# Shaping an antibody Fv against a Paragonimus protein

The target is a cytosolic fatty-acid binding protein domain-containing protein from Paragonimus.

Target sequence: MSKFVGKWSLVKSENYEKLLERLGTARTARRLSAATNQDITIAMPEPDRMSIISECSLGRLERTFTLGEEFEYEDTDGVRVLALIKLEEPHKLVETQHRANTDLLIIRELRKDRMIMTVDYGEVRCVREYERQ

Starting heavy (HC) and light (LC) chains, each numbered sequentially: VH: EVQLQESGPSLVKPSQTLSLTCSVTGDSINSDGWSWIRKFPGNKLEYMGYIAYWLVTKYHPSLKSRISITRDTSKNQHYLQLSSVTTEDTATYYCANRSGQYWGEGTLVTVSA VL: DIVLTQSPATLSVTPGDSVSLSCRASQSVRIFLHWYQQKSHESPRLLIKYTKLRESGIPSRFSGSGSGTDFTLSINSVETEDFGMYFCQQDASNAETFGGGTKLEIK

In silico complex, binder last:
């Protein structure tokens, strides 16, 4: 149903290492993470439920949630977050994470054959681009 | 149903290394982060540290030089090692998942000559 | 480290009373304050997460409030099963900490 559903491969990444530094990730771990490719699988097992699986050689993170309802999960940086994910437009998926200093905002937008993921945390903006497999 | 079980020695001599195992059933340890917490005499709780999905570990600063938390996904277990123990490390040791939803029963470890 | 100070240390009440337990943080933890109950010879039990969100299976007589540095756990109409230790815990920083606890005991 949703055009977000499918498998996505990372093809471009800007400022990811700076984002990880702002999040407090140790130098060795953030350099390894920044050099690692990533796949994302998005599914909708029910009309109001979504699953997002992030995979790389370092590990796999799966979260299944109800759109518009807060849920907790441990993000890839080992931090527990309280998140809210909404499908604000058919092509725009907005995630807000409550974190210690300030909220982290993730906007996933569909543009042609790409999913553009913009992550804002404090003064840092990270942009990652994925293409459909 | 997720269940956690601590195992290891109940008595350890000063200067030795305390080694505990947490066995997890009902879920894969790859699906969560895993923590160690201890309770001292007098009902004081201390968060010792955790291991995340990607082997990222974080430790309480006061323990950083003595603590190691590791895991073995093939056995569905995670481990605590605490070196150079003293009588002040006598406590009940708990394993838990990162969110604190699931806890083991706890195991009392006494450090005594 | 972020120090969590719980007060009072002991609270003696009769079943049916309503009570409030205080937790104060030495610096802001925003919403990252959680409440646990621990009865004698039991493991801690998560009650409230993220200041005010009740864990599944926790009775509605338990509620949480506050933000930043000042937090409250409220128990409306204490039941005999509620007596025990109550701890707050913060995970806003890498050095996660617990408060010293409040003992809720029968008067």
């Amino acid at each position: 149903m949703s055009k977000f559903v499918g498998k996505w491969s990372l093809v471009k990444s800007e400022n990811y290492e700076k984002l990880l530094e702002r999040l407090g990730t140790a130098r060795t771990a953030r350099r390894l993470s920044a050099a690692t490719n990533q796949d994302i699988t998005i599914a909708m097992p029910e009309p109001d439920r979504m699953s997002i699986i992030s995979e790389c050689s370092l590990g796999r993170l799966e979260r299944t949630f109800t759109l518009g309802e807060e849920f907790e999960y441990e993000d890839t940086d080992g931090v527990r977050v309280l998140a809210l994910i909404k499908l604000e437009e058919p092509h725009k998926l907005v995630e807000t994470q409550h974190r210690a200093n300030t909220d982290l905002l993730i906007i996933r937008e569909l543009r042609k054959d790409r999913m553009i993921m913009t992550v804002d945390y404090g003064e840092v903006r990270c942009v990652r681009e994925y293409e459909r497999q | 149903e997720v269940q956690l079980q601590e195992s290891g020695p109940s008595l350890v001599k000063p200067s030795q290394t305390l080694s505990l195992t947490c066995s997890v059933t009902g879920d894969s340890i790859n699906s969560d982060g895993w923590s160690w917490i201890r309770k001292f005499p007098g009902n004081k709780l201390e968060y010792m540290g955790y291991i995340a999905y990607w082997l990222v570990t974080k430790y309480h600063p006061s323990l950083k030089s003595r603590i190691s938390i590791t895991r073995d996904t093939s056995k569905n277990q995670h481990y605590l090692q605490l070196s150079s123990v003293t009588t002040e490390d006598t406590a009940t040791y708990y394993c838990a998942n990162r969110s604190g939803q699931y806890w083991g029963e706890g195991t009392l470890v006494t450090v005594s000559a | 480290d972020i120090v969590l100070t719980q007060s009072p240390a002991t609270l003696s009440v009769t079943p049916g009373d309503s009570v409030s337990l205080s937790c104060r943080a030495s610096q802001s933890v925003r919403i990252f304050l959680h409440w646990y109950q621990q009865k004698s010879h039991e493991s801690p039990r998560l009650l409230i997460k993220y200041t005010k969100l009740r864990e599944s299976g926790i009775p509605s007589r338990f509620s949480g409030s506050g933000s930043g540095t000042d937090f409250t756990l409220s128990i409306n109409s204490v039941e005999t099963e509620d007596f025990g230790m109550y701890f707050c815990q913060q995970d806003a920083s890498n050095a996660e900490t617990f408060g010293g606890g409040t003992k809720l005991e029968i008067k």

All structures here are modeled, so every binding effect is a prediction, not a measurement.

## The CDR loops

Step 1 is LC p.Arg30Ser, which makes for a worse predicted binder. The swap shortens a charged CDR-L1 side chain, but neither version settles reliably on the target, so contacts cannot explain the drop. The starting sequence remains the working design.

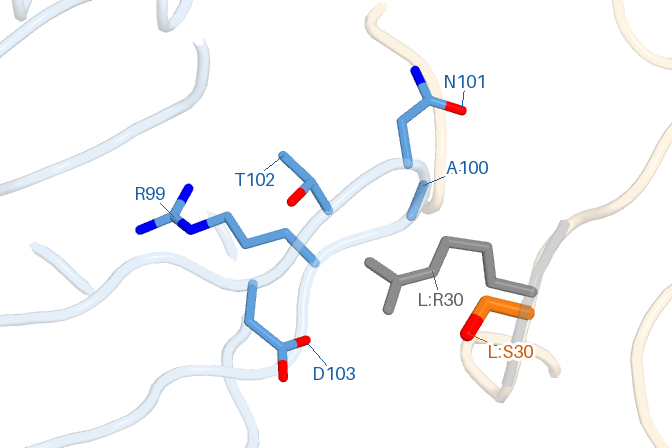
LC p.Arg30Ser beside target Arg99 to Asp103, with the old side chain gray, the new one orange and target residues blue. Each close-up shows one of several predicted models, with close polar atoms joined by dashes; some don't hold up in repeat predictions, and the text doesn't count them.

Step 2 sets HC p.Gly33Phe/p.Arg98Asp against the working design, and predicted binding is weaker. One swap adds bulk to CDR-H1 and the other reverses a charge in CDR-H3. The placement is still uncertain, and neither can be singled out. Both are dropped.

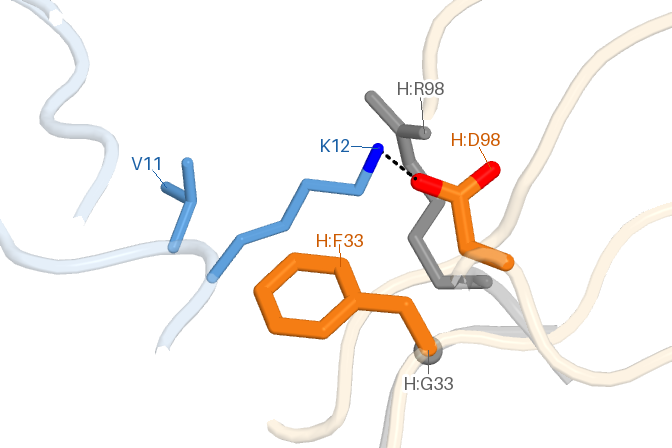
HC p.Gly33Phe/p.Arg98Asp with target Val11 and Lys12, the old binder laid onto the new pose.

In step 3, the LC p.Leu53Arg variant is predicted to recognize the target better. The Fv now takes a credible position, with this CDR-L2 arginine forming a salt bridge to target Glu70. Leucine has no charge to offer, so the new pairing plausibly helps anchor the binder. The swap is kept.

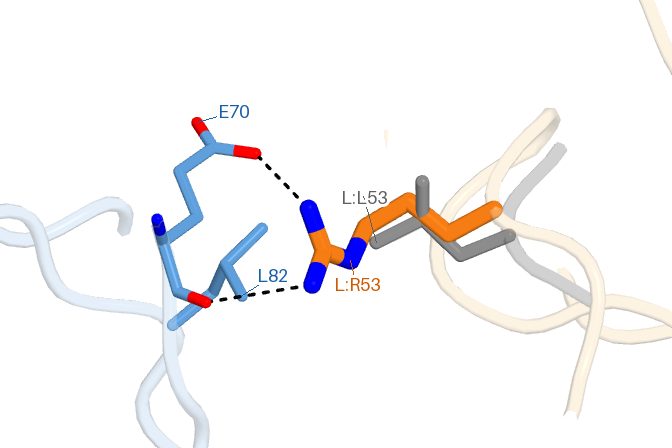
LC p.Leu53Arg with target Glu70 and Leu82.

## CDR-H2 and the target's acidic stretch

With step 4, HC p.Tyr53Phe, predicted binding stays about where it is. The CDR-H2 tyrosine hydrogen-bonds to the backbone of target Arg60, whereas phenylalanine only grazes target Gly59, Arg60 and Thr76. That bond appears dispensable. The working design keeps its tyrosine.

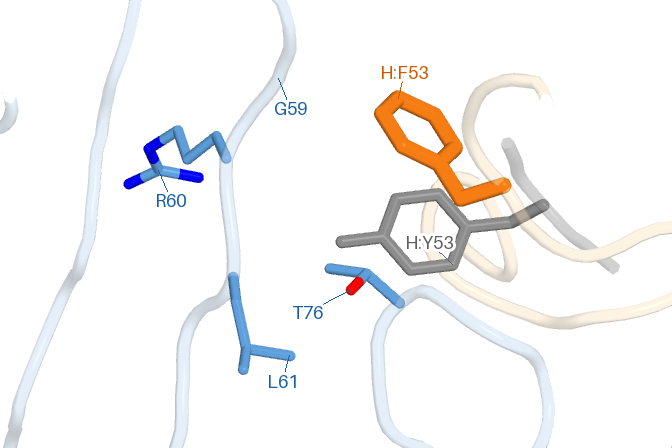
HC p.Tyr53Phe with target Gly59, Arg60, Leu61 and Thr76.

Should step 5, HC p.Ser99Gly/LC p.Arg53Tyr, be adopted, the target is expected to be held more weakly. HC Ser99 only brushes target Arg80, while LC Arg53 supplies the bridge to target Glu70. With both replaced, the pose becomes uncertain again. The lost charge is the likelier cause, though glycine could also loosen CDR-H3. Neither swap stays.

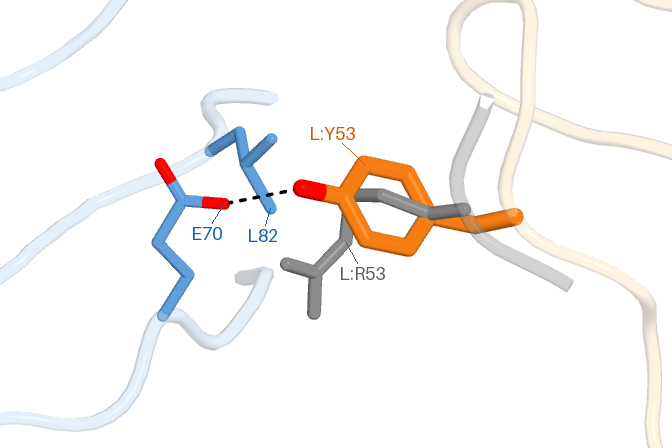
LC p.Arg53Tyr with target Glu70 and Leu82.

Compared with the working design, step 6, HC p.Asp32Asn/p.Arg98Tyr, shows a loss of predicted affinity. Asparagine removes a negative charge that sits close to target Glu74, which ought to help. But HC Arg98 lies against target Arg80 and hydrogen-bonds to the backbone of target Gly78, and the variant has no dependable pose. Losing that arginine may outweigh any relief, and the pair is discarded.

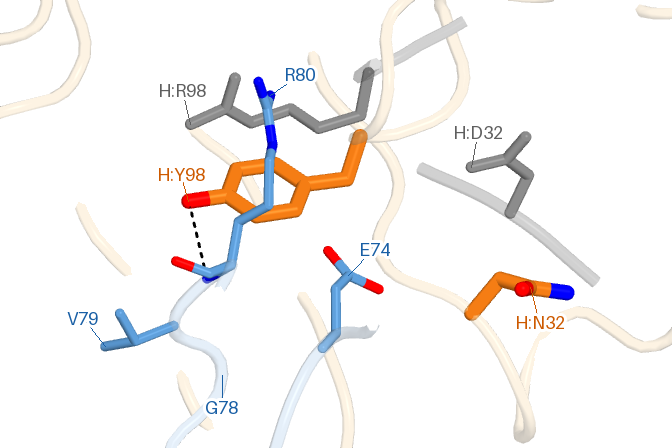
HC p.Asp32Asn/p.Arg98Tyr with target Glu74, Gly78, Val79 and Arg80.

Step 7, HC p.Trp54Phe, makes for a better binder in the model. Tryptophan spreads over target Leu58, Gly59, Arg60 and Thr76, while phenylalanine rests on Thr76 alone. Reduced contact does not explain a gain, although a smaller ring might let CDR-H2 seat more comfortably. HC Phe54 is carried forward.

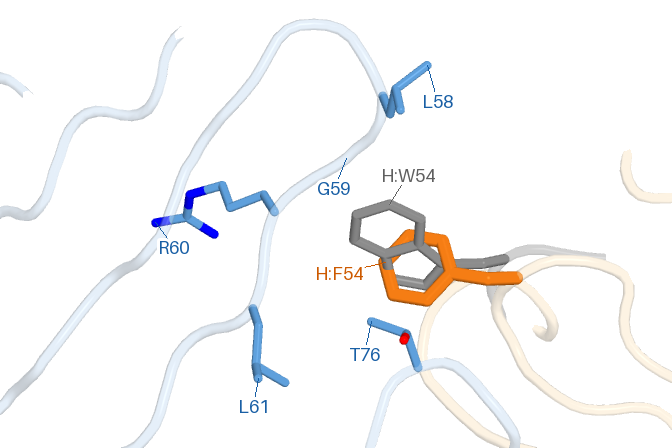
HC p.Trp54Phe with target Leu58 to Leu61 and Thr76.

Step 8, HC p.Asp32Lys/LC p.Glu96Asp, is predicted to bind more strongly than the working design. Lysine barely reaches target Glu74, but it replaces an aspartate whose like charge was probably unwelcome there. Neither acid at LC position 96, in CDR-L3, makes a lasting contact at this stage. Elsewhere, HC Tyr53 gains packing on target Gly59 and Thr76, and HC Phe54 on target Ser33. Relief of repulsion is a reasonable reading, but the swaps share the credit and both stay.

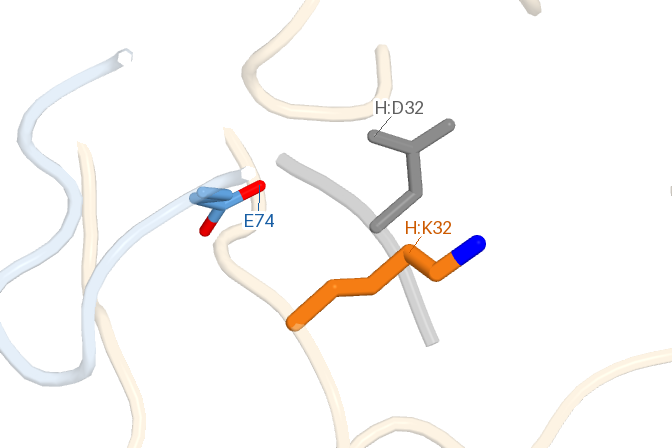
HC p.Asp32Lys with target Glu74.

In step 9, the HC p.Tyr50Trp/p.Arg98Lys variant has far poorer predicted recognition. Tryptophan still lies on target Gly78 but loses the tyrosine's hydrogen bond to the backbone of target Asp77. Lysine keeps contact with target Glu74, yet gives up the arginine's bond to the Gly78 backbone and its packing on target Arg80, leaving like charges close together.

Arginine's flat guanidinium can lie against another arginine and donate hydrogen bonds in several directions, which lysine imitates poorly. The lost backbone bonds may explain the fall, which comes despite new contacts from HC Asn30 and Tyr53. Both swaps are rejected.

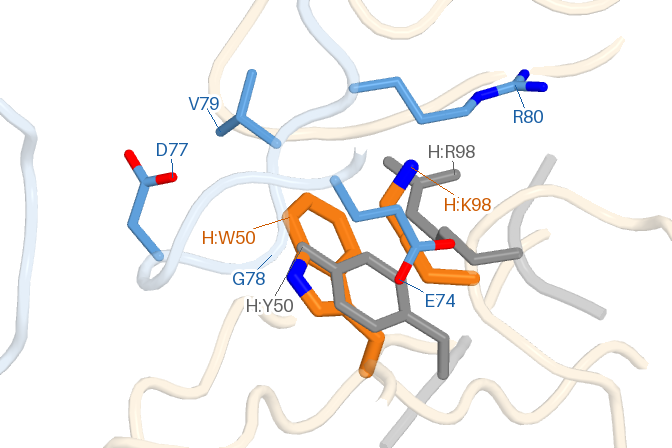
HC p.Tyr50Trp/p.Arg98Lys with target Glu74 and Asp77 to Arg80.

## The light chain at target Arg80 and the Asn101 loop

With step 10, LC p.Arg30Trp, predicted binding goes down. Arginine hydrogen-bonds to the backbone of target Arg99 and Thr102, lies along Asn101 and Thr102, and pairs with Asp103. Tryptophan merely rests on target Ala100, and LC Ile31 loses touch with target His98. A rigid ring seems ill suited to this polar loop, even with a few heavy-chain contacts gained. The arginine stays.

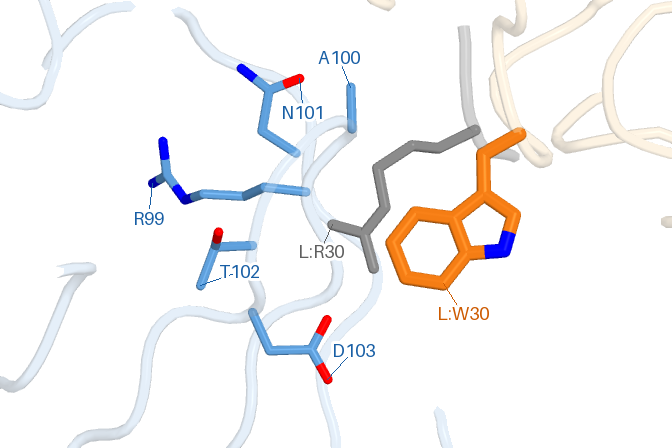
LC p.Arg30Trp with target Arg99 to Asp103.

Should step 11, LC p.Asp91Phe, be adopted, the model expects a tighter hold on the target. This CDR-L3 swap trades a salt bridge with target Arg80 for packing against the same residue. LC His34 loses contact with Arg80, but LC Ile31 now meets target Leu82, and LC Tyr50 packs on target Val81 and hydrogen-bonds to its backbone.

An aromatic face is a good partner for arginine and costs less to bury than a carboxylate, which may let the light chain sit closer to this strand. The swap joins the working design.

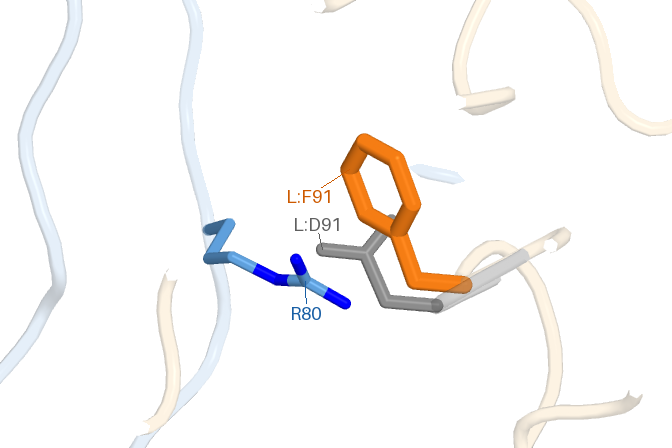
LC p.Asp91Phe with target Arg80.

## Around CDR-H2, CDR-H3 and the light-chain edge

Step 12, HC p.Tyr53Ile/p.Val56Asn, shows a gain in predicted affinity over the working design. Isoleucine gives up the tyrosine's contacts with target Arg60 and Thr76, keeps Gly59 and adds hydrophobic Leu61. Where valine only leans on target Asp77, asparagine also reaches target Thr25 and hydrogen-bonds to the backbones of Ala26 and Asp77. HC Asn30 picks up a backbone bond to target Arg60, while LC Lys49 slips off target Glu72.

The amide bridging two target loops is an attractive explanation, but neither swap is tested alone. Both are kept.

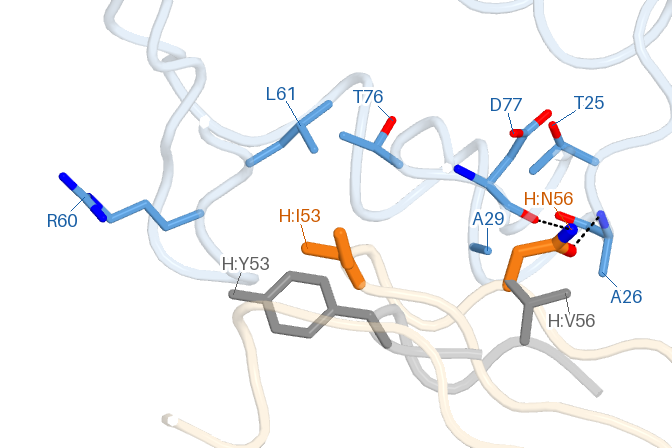
HC p.Tyr53Ile/p.Val56Asn with target Thr25, Ala26, Ala29, Arg60, Leu61, Thr76 and Asp77.

Step 13, HC p.Lys58Tyr/p.Ser99Leu, leaves predicted binding essentially unchanged. Leucine packs on target Tyr73, Glu74 and Arg80, where serine only skims the last two. In CDR-H2, however, tyrosine finds no stable partner and forfeits the lysine's hydrogen bond to the target Gly24 backbone. HC Tyr50 also loses its bond to target Asp77. Gains and losses may cancel, and the pair is not adopted.

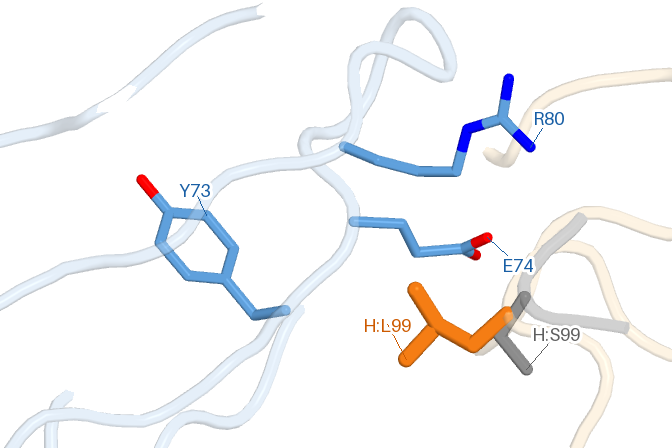
HC p.Ser99Leu with target Tyr73, Glu74 and Arg80.

Step 14, HC p.Thr57Ile/HC p.Ser99Thr/LC p.Ala92Gly, comes out stronger than the working design in the prediction. The contacts are faint before and after: HC position 57 with target Ala26, HC position 99 with target Glu74 and Arg80, and LC position 92 with target Ala100 and now Asn101. LC Asn94 gains a hydrogen bond to Asn101, perhaps because glycine lets CDR-L3 adjust. The contacts explain little else, and all three swaps go forward together.

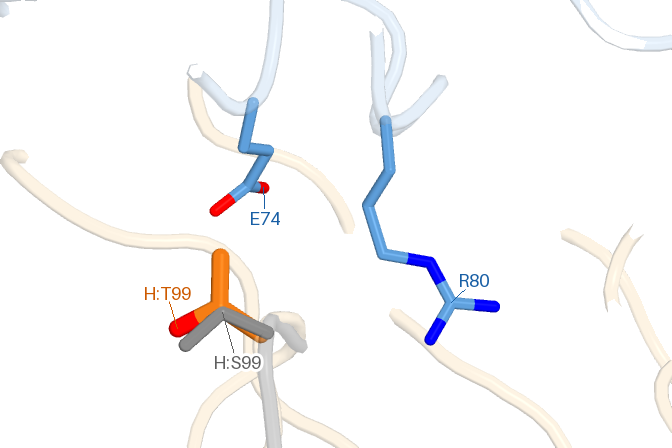
HC p.Ser99Thr with target Glu74 and Arg80.

In step 15, the LC p.Arg30Glu variant keeps its predicted recognition roughly intact. The salt bridge to target Asp103 and the bond to the target Arg99 backbone disappear, as does the LC Asn94 bond. Glutamate instead hydrogen-bonds to the backbone of target Asn101. Since serine and tryptophan both fare worse in earlier backgrounds, reach and polarity may matter more here than the sign of the charge. The arginine is retained.

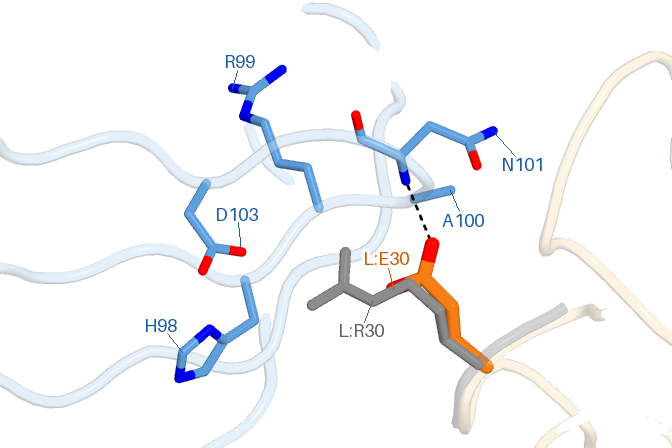
LC p.Arg30Glu with target His98 to Asn101 and Asp103.

## What this target wants

The best design overall is the one from step 14. It is predicted to bind far better than the start, with a confidently modeled interface.

Its sequence: VH: EVQLQESGPSLVKPSQTLSLTCSVTGDSINSKGWSWIRKFPGNKLEYMGYIAIFLNIKYHPSLKSRISITRDTSKNQHYLQLSSVTTEDTATYYCANRTGQYWGEGTLVTVSA VL: DIVLTQSPATLSVTPGDSVSLSCRASQSVRIFLHWYQQKSHESPRLLIKYTKRRESGIPSRFSGSGSGTDFTLSINSVETEDFGMYFCQQFGSNADTFGGGTKLEIK

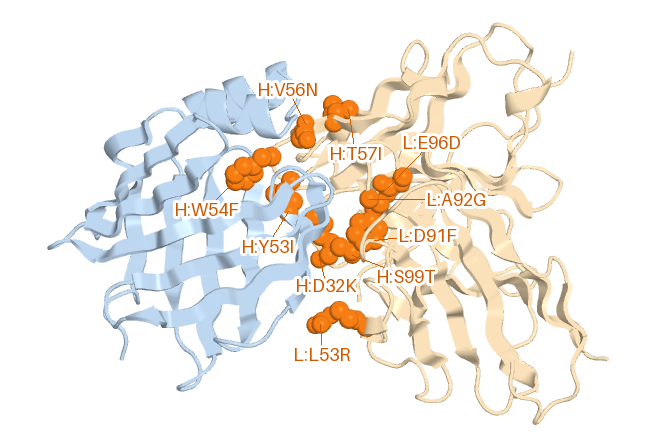
The final complex, with the target pale blue, the binder pale orange and side chains that differ from the start as orange spheres.

The predictions favor a binder built around the target's stretch from Glu70 to Leu82. Its acidic end suits positive partners: LC Arg53 and Lys49 both form salt bridges to target Glu72 in the final model, and Arg53 also bonds to the Glu70 backbone. Target Arg80 is favored with flat groups against it, namely LC Phe91, LC Tyr50 and HC Arg98, while LC Asp96 now supplies a countercharge.

Exposed target backbone calls for hydrogen-bonding side chains: HC Tyr50 at Asp77, HC Arg98 at Gly78, and HC Asn56 at Ala26 and Asp77. The patch around target Cys56, Leu58, Gly59 and Leu61 suits moderately sized hydrophobic residues such as HC Ile53 and Phe54. At the Asn101 loop, the models prefer a long, flexible, polar residue at LC position 30.

The predictions argue against tryptophan at HC position 54 or LC position 30 and, less directly, against an acid beside target Glu74. They also counsel leaving HC Arg98 and Tyr50 alone: every variant replacing either fares worse, although each carries a second swap.